User: The target is an RNA-binding S4 domain-containing protein from a candidate division Zixibacteria bacterium.

Target sequence: MRLDDFLSTVGLIKRRTVAKEMALGGLIKINNNRAKPAHDVKVGDIISISGSHPVTVEITAVPTGNVSKEARSSYFKIV

Starting nanobody binder, numbered sequentially along the chain: EVQLVESGGGLVQPGGSLRLSCAASGFTISLDFLSWVRQAPGKGLEWIGRILILGGTEYNPSLKSLVTISRDNSKNTLYLQMNSLRAEDTATYYCARENLYWYLSDDDFDIWGQGTTVTVSS

Predicted starting complex, target first:
């Protein structure tokens, strides 16, 4: 699953196009490296999001379909 | 503290031009999505446009020919240039920082300025 898809699907960022813009702008890192929007994510990846509301998460699962609002936090944990 | 403060409003004649400013403090405007929004007397909010992190702009299609959004990162300031103003452009104009994150809130904007009033009258 692409980084920009993961971030929007699990509700860390509202829209895929916003996630893409942030990644292209250098605001998103995976395992301390700048990440492309198209980067495939995996369980155990550490995502750092910079900007007005910085957060660091570990991927605990990768979704296979749509994610309900209630299920969003089951795919990552804040570290 | 995080603040947005609009300025540059006032009385302008039809056909005139005006540039509004939005000074930001407590955060860096080039790291966020900022929008201009207006509210005419007795009406709801109307989104004008936004500036993106990479500097691109997006506009309400009904207003795109009349407005230009820009920013000056060295002054941490957002601008709205308005041209060919008409009486229907009379409104209070706000800048607002977009909430980009579902995990924080469902609101579209997390910070608002107090607004600056533009009156277009002959």
């Amino acid at each position: 699953m692409r980084l920009d898809d993961f971030l929007s699907t699990v509700g860390l960022i509202k829209r895929r196009t916003v996630a893409k813009e942030m990644a292209l702008g250098g605001l998103i890192k995976i395992n301390n490296n700048r990440a492309k929007p198209a980067h495939d994510v995996k369980v155990g990846d550490i995502i750092s999001i910079s900007g007005s509301h910085p957060v660091t998460v570990e991927i605990t699962a990768v979704p296979t379909g749509n994610v309900s609002k209630e299920a969003r936090s089951s795919y990552f944990k804040i570290v | 503290e995080v603040q947005l403060v609009e300025s540059g409003g006032g009385l302008v004649q039809p056909g005139g031009s005006l540039r509004l400013s939005c000074a930001a403090s407590g955060f860096t405007i080039s790291l966020d999505f900022l929008s201009w929004v207006r509210q005419a007397p007795g009406k709801g909010l109307e989104w004008i446009g936004r500036i993106l992190i990479l500097g691109g702009t997006e506009y309400n299609p009904s207003l795109k020919s009349l407005v230009t959004i820009s920013r000056d990162n060295s002054k941490n300031t957002l601008y709205l240039q308005m041209n060919s103003l008409r009486a229907e452009d009379t409104a209070t104009y706000y800048c607002a920082r977009e909430n980009l994150y579902w995990y924080l809130s469902d609101d579209d904007f997390d910070i608002w300025g107090q607004g600056t009033t533009v009156t277009v009258s002959s």

All structures and binding changes here are computed predictions, not measurements.

The first trial changes the binder's D to Y at position 32, in CDR1, where D32 hydrogen-bonds to target S52. True or false: the variant is predicted to bind less tightly than the starting design.

Model: True, so the start remains the incumbent. The variant has no reliable modelled pose, which leaves the cause uncertain. A bulky ring may be unable to replace the small aspartate beside target S52.

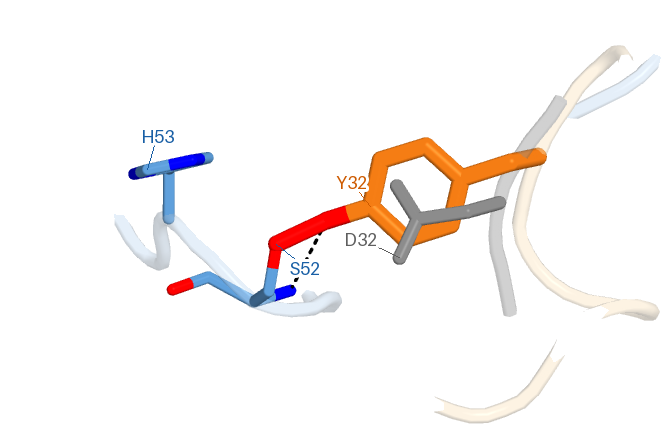
D to Y at binder position 32, with the old side chain gray, the new one orange, and target S52 and H53 blue. In every panel, a dashed line is a polar contact in that particular model; some don't hold up in repeat predictions, and the text doesn't count them.

User: In CDR2, binder L54 rests against target E21 and L24 and has a backbone hydrogen bond to E21. Categorise L to T at position 54: affinity-enhancing, affinity-reducing or affinity-neutral.

Model: Affinity-reducing, by prediction. The model cannot place this variant with confidence, but threonine is shorter and more polar, so it probably covers target L24 less well.

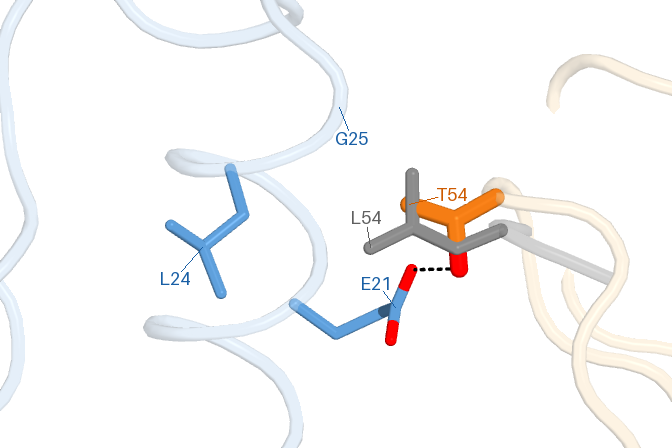
L to T at binder position 54, with target E21, L24 and G25.

User: In CDR3, binder W102 touches target G11, K14 and R72 and hydrogen-bonds to the K14 backbone. Would you expect W to Y at position 102 to destabilise the complex?

Model: No, predicted stability stays about the same, and the incumbent stands. Y102 touches the same residues and bonds backbone to backbone with target G11, while binder D108 gains a salt bridge to target K14. These may offset the lost tryptophan hydrogen bond.

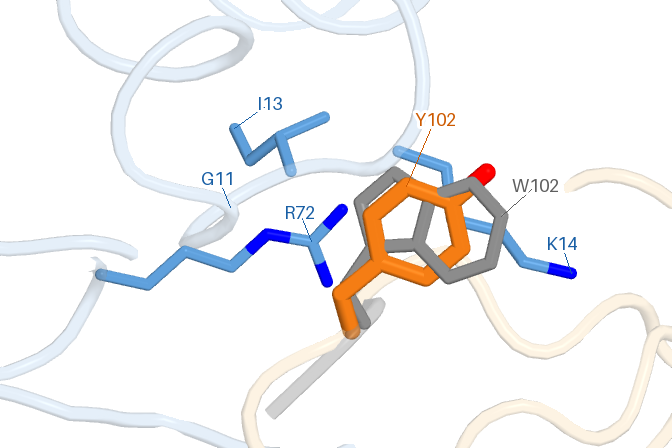
W to Y at binder position 102, with target G11, I13, K14 and R72.

User: Binder L52, in CDR2, lies against target E21. In your opinion, does L to K at position 52 push affinity up or down?

Model: Up, in the prediction, and this variant becomes the incumbent. K52 still lies against target E21. No salt bridge is modelled, but lysine plausibly keeps the packing through its carbon chain while bringing positive charge near the glutamate.

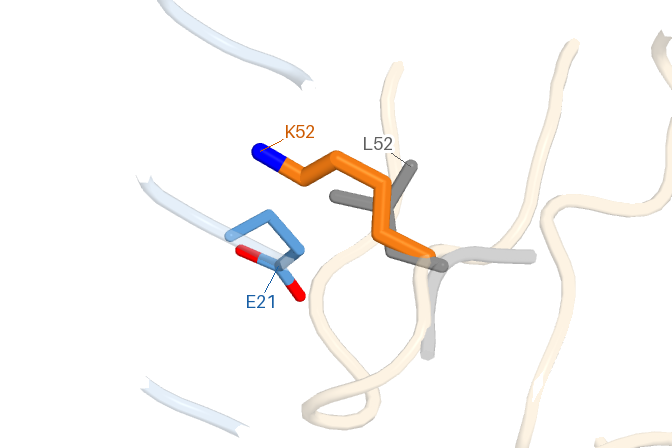
L to K at binder position 52, with target E21.

User: Binder F33, in CDR1, contacts target V18 and E21. Tell me what F to L at position 33 does to affinity.

Model: It lowers predicted affinity, so F33 stays. Leucine reaches target V18 but not E21, suggesting that the larger ring is needed to span both on the helix. A new salt bridge from binder E98 to target R15 does not make up the difference.

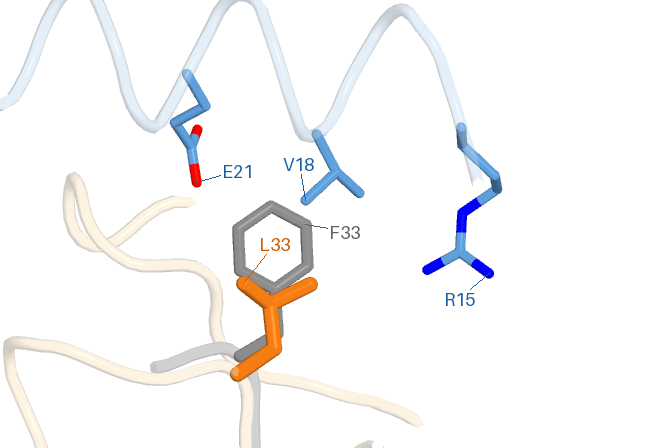
F to L at binder position 33, with target R15, V18 and E21.

User: Binder D107, in CDR3, hydrogen-bonds through its backbone to target K14. True or false: with D to G at position 107, predicted binding is weaker than the incumbent's.

Model: False; computed binding is roughly equal, and the edit is not kept. Glycine makes the same backbone bond, so the aspartate side chain probably contributes little.

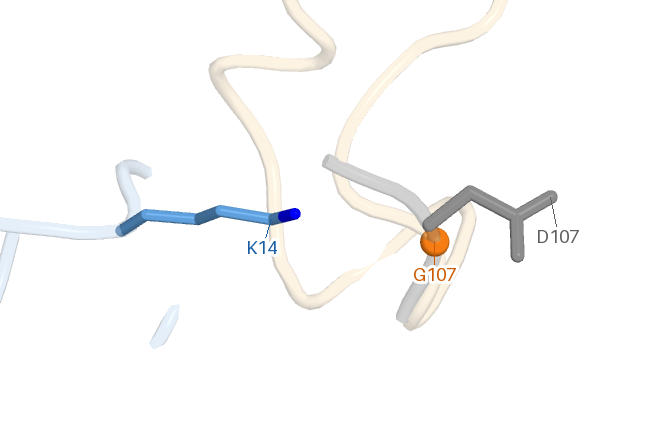
D to G at binder position 107, with target K14.

User: The incumbent's K52 sits against target E21. How would you categorise the effect of K to N at position 52 on affinity?

Model: It is predicted to be affinity-reducing, so K52 stays. N52 touches and hydrogen-bonds to target E21, and binder F33 and L100 gain contact with target M22. However, binder I53 and L54 lose their backbone bonds to E21. That loss, along with the missing charge, likely outweighs the gains.

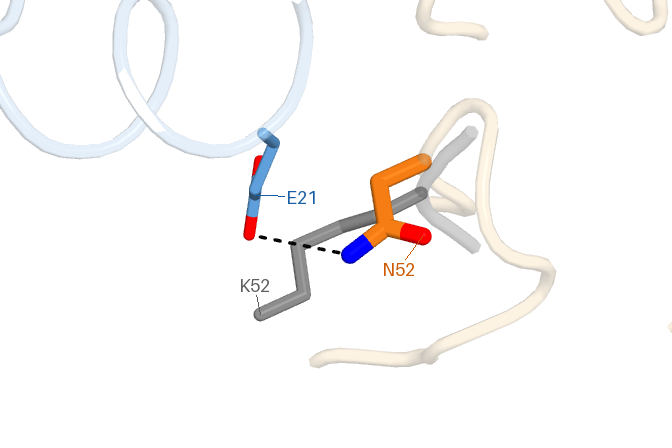
K to N at binder position 52, with target E21.

User: Binder L54 contacts target L24 and E21, with its backbone bonded to the latter. Would you expect L to D at position 54 to destabilise the complex?

Model: Yes, the predicted destabilisation is large, and L54 stays. No dependable pose emerges. Like threonine, aspartate gives up hydrophobic surface, and it also brings negative charge near target E21, which may explain the heavier penalty.

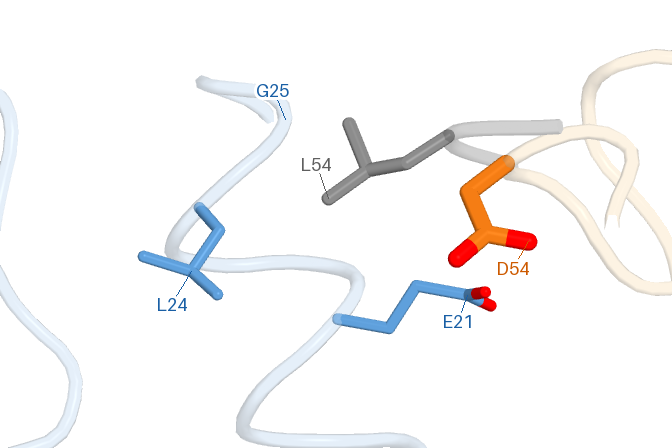
L to D at binder position 54, with target E21, L24 and G25.

User: In the incumbent, R97 of CDR3 only grazes target S52 and H53. Which way do you think R to K at position 97 moves affinity?

Model: Neither direction, it seems from the prediction, so R97 remains. K97 hydrogen-bonds to target S52, suggesting that another long, flexible hydrogen-bond donor can serve here.

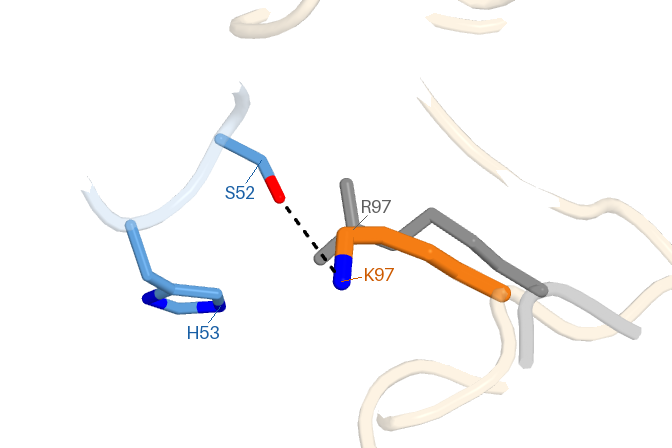
R to K at binder position 97, with target S52 and H53.

User: Binder G55, in CDR2, makes only marginal contact with target E21. Tell me what G to K at position 55 does to affinity.

Model: It lowers modelled affinity and is dropped. K55 finds no lasting target contact, although binder Y103 gains a backbone bond to the backbone of target G11. The contacts do not explain the decline; perhaps the loop needs glycine's conformational freedom.

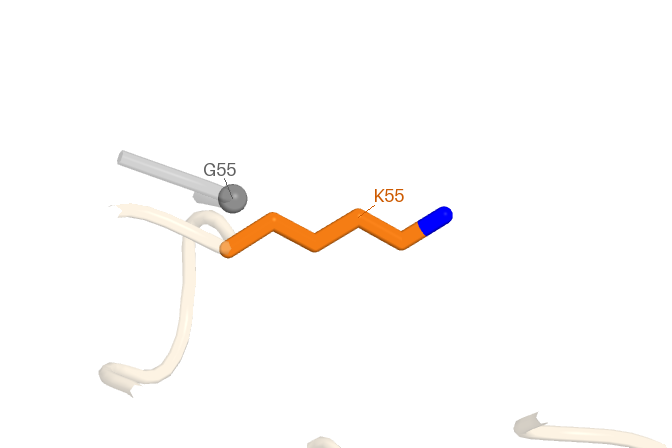
G to K at binder position 55, with no target residue close enough to be drawn.

User: Binder L100, in CDR3, touches target V18 and bonds backbone to backbone with target K14. True or false: L to K at position 100 weakens predicted binding relative to the incumbent.

Model: True, so L100 stays. K100 keeps both contacts and adds target M22, while binder L31 settles against target L27. The added contacts do not account for the result, but placing a charge beside nonpolar V18 and M22 is probably costly.

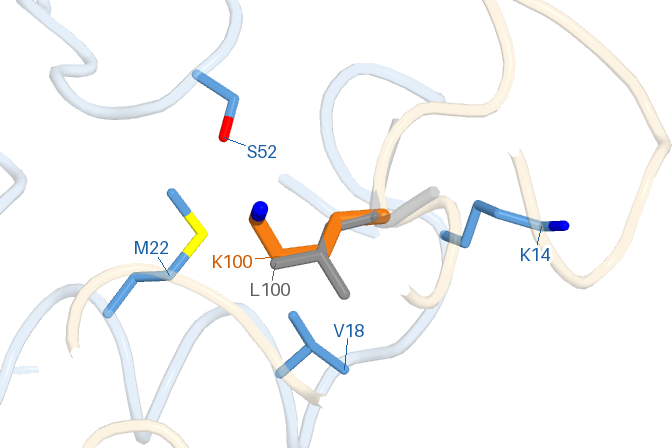
L to K at binder position 100, with target K14, V18, M22 and S52.

User: Binder L31, in CDR1, just brushes target L27. Is L to N at position 31 affinity-enhancing, affinity-reducing or affinity-neutral?

Model: Affinity-enhancing in the model, so N31 joins K52 in the incumbent. N31 rests against target L27, and binder R97 gains a hydrogen bond to target H53. A smaller, polar residue may let this part of the binder seat better.

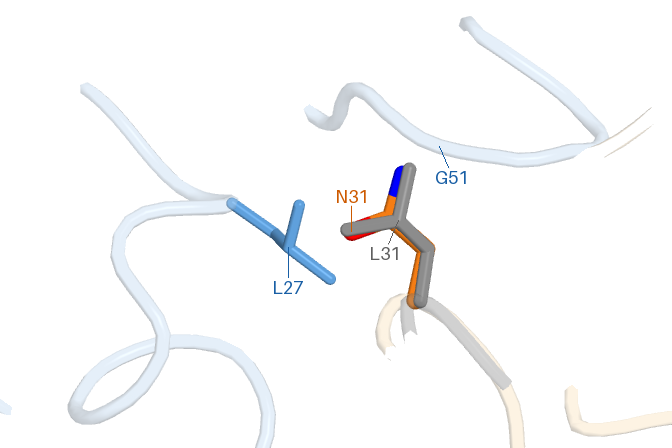
L to N at binder position 31, with target L27 and G51.

User: Binder R97 now hydrogen-bonds to target S52 and H53. Would you expect R to Y at position 97 to destabilise the complex?

Model: Yes, the complex is predicted to be much less stable, and R97 stays. Y97 touches both residues but hydrogen-bonds to neither, and binder I53 loses its packing against target E21. The rigid ring seems a poor substitute for a flexible, charged donor.

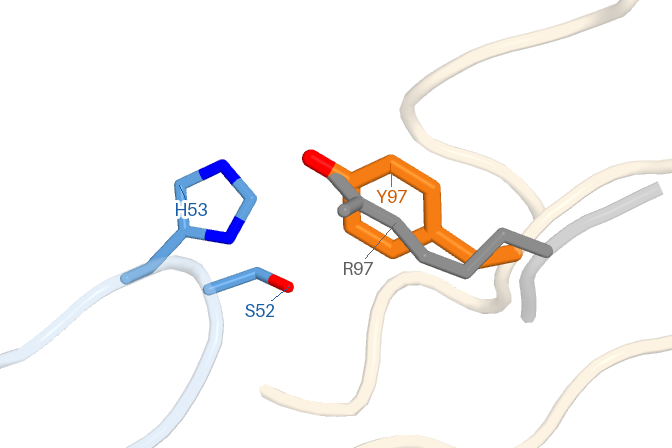
R to Y at binder position 97, with target S52 and H53.

User: Binder W102 still contacts target G11, K14 and R72 and bonds to the K14 backbone. What is your view: does W to K at position 102 push affinity up or down?

Model: Up, by a large predicted margin, and K102 enters the incumbent. It keeps only the packing against target K14. Binder E98 gains a salt bridge to K14, while the bonds from binder R97 to target H53 and binder D107 to K14 disappear. The contacts do not fully explain so large a gain. Since tyrosine makes little difference here, shedding the aromatic bulk may let CDR3 fit better around target K14.

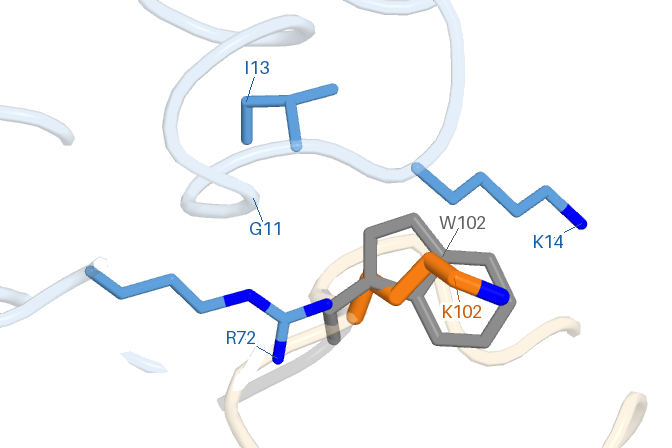
W to K at binder position 102, with target G11, I13, K14 and R72.

User: Binder N31 leans on target L27. Tell me what N to D at position 31 does to affinity.

Model: It leaves predicted affinity about unchanged, so N31 remains. D31 touches target L27 and also G51. The two side chains are similar in shape, suggesting that size and polarity matter more here than charge.

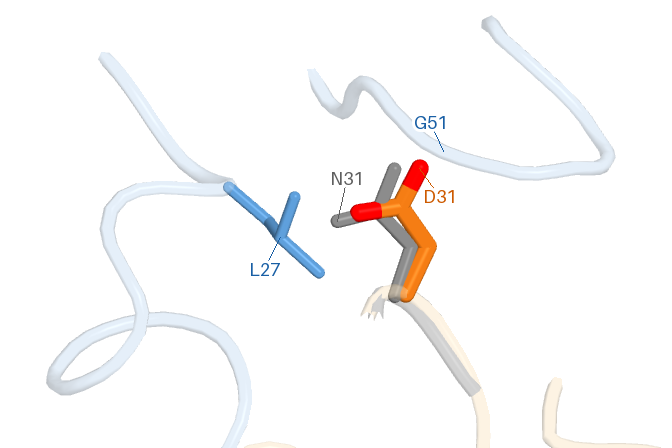
N to D at binder position 31, with target L27 and G51.

User: The incumbent's R97 hydrogen-bonds to target S52. True or false: R to T at position 97 is expected to loosen binding.

Model: True, predicted binding is weaker, and the incumbent holds. T97 has no consistent target contact, though binder D110 gains packing against target H53. Threonine is probably too short to reach target S52 as arginine and lysine do.

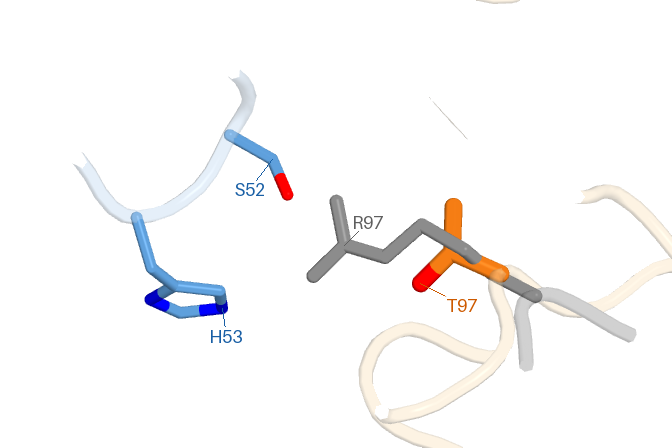
R to T at binder position 97, with target S52 and H53.

User: Binder Y101, in CDR3, nestles against target I13, M22 and H53. Categorise Y to M at position 101 by its effect on affinity.

Model: Affinity-neutral, as computed, so Y101 stays. M101 keeps target I13 and H53 and trades M22 for I49. Binder L100 picks up target M22, binder Y103 reaches target V55, and binder K102 bonds backbone to backbone with target L12. This largely hydrophobic patch appears to accept either side chain, with the neighbours adjusting.

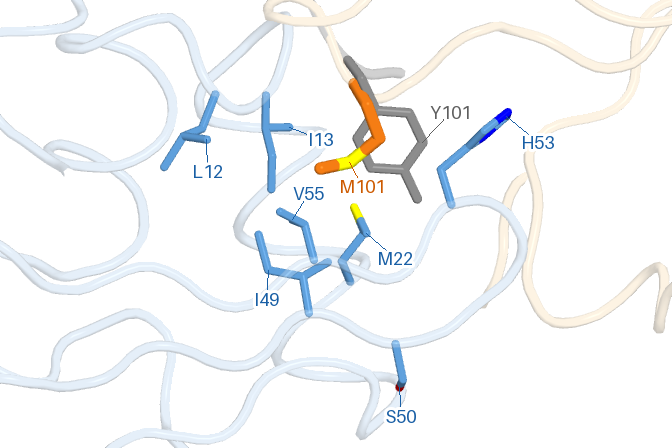
Y to M at binder position 101, with target residues including I13, M22, I49 and H53.

User: Binder K52 still lies against target E21. With N31 and K102 now in the binder, would you expect K to N at position 52 to destabilise the complex?

Model: Yes, severely in this prediction, so K52 is retained. N52 again touches and hydrogen-bonds to target E21 while binder I53 and L54 lose their backbone bonds to it. Binder N31 also loses target L27, which may explain the larger penalty in this background.

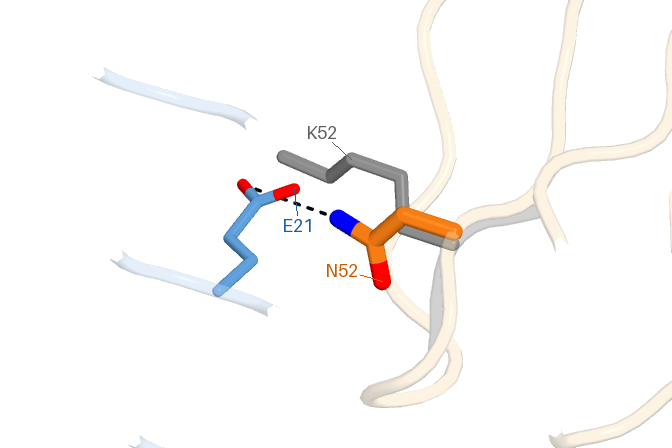
K to N at binder position 52, with target E21.

User: Which variant ranks highest overall?

Model: The one combining L to N at position 31, L to K at position 52 and W to K at position 102. It is predicted to bind far better than the start, and its interface is modelled with confidence.

Its sequence: EVQLVESGGGLVQPGGSLRLSCAASGFTISNDFLSWVRQAPGKGLEWIGRIKILGGTEYNPSLKSLVTISRDNSKNTLYLQMNSLRAEDTATYYCARENLYKYLSDDDFDIWGQGTTVTVSS

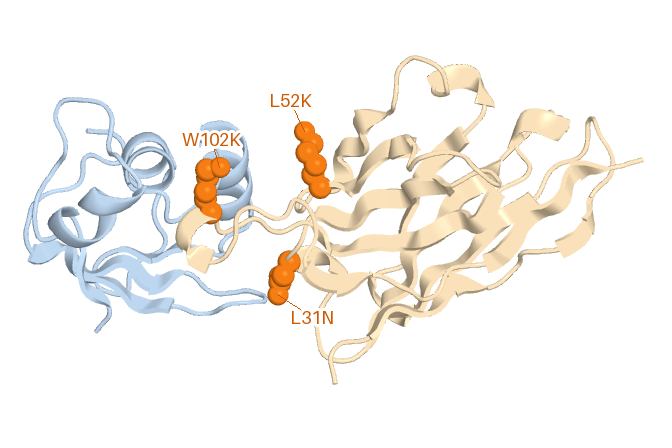
The whole final complex, with the target pale blue, the binder pale orange and the side chains that differ from the start as orange spheres.

User: What does this target want from a binder?

Model: Along the target helix bearing V18, E21 and L24, the predictions favor lysine at binder position 52, backbone bonds from 53 and 54 to E21, and hydrophobic cover from binder F33, L54 and L100. Beside target L27, they favor a small polar residue, asparagine or aspartate, at 31.

At the target's G11 to K14 loop, they favor backbone pairing through binder L100 and Y103, with lysine rather than an aromatic ring at 102. Tyrosine or methionine suits 101, and the side chain at 107 seems dispensable. Near target S52, they favor aspartate at binder position 32 and a long, positive donor at 97.

The binder edits they disfavor are tyrosine at 32 or 97, shorter side chains at 33 or 97, asparagine at 52, polar and especially acidic residues at 54, and lysine at 55 or 100. Extra contacts alone do not secure better predicted binding, particularly when they come with lost backbone bonds or a charge against hydrophobic surface.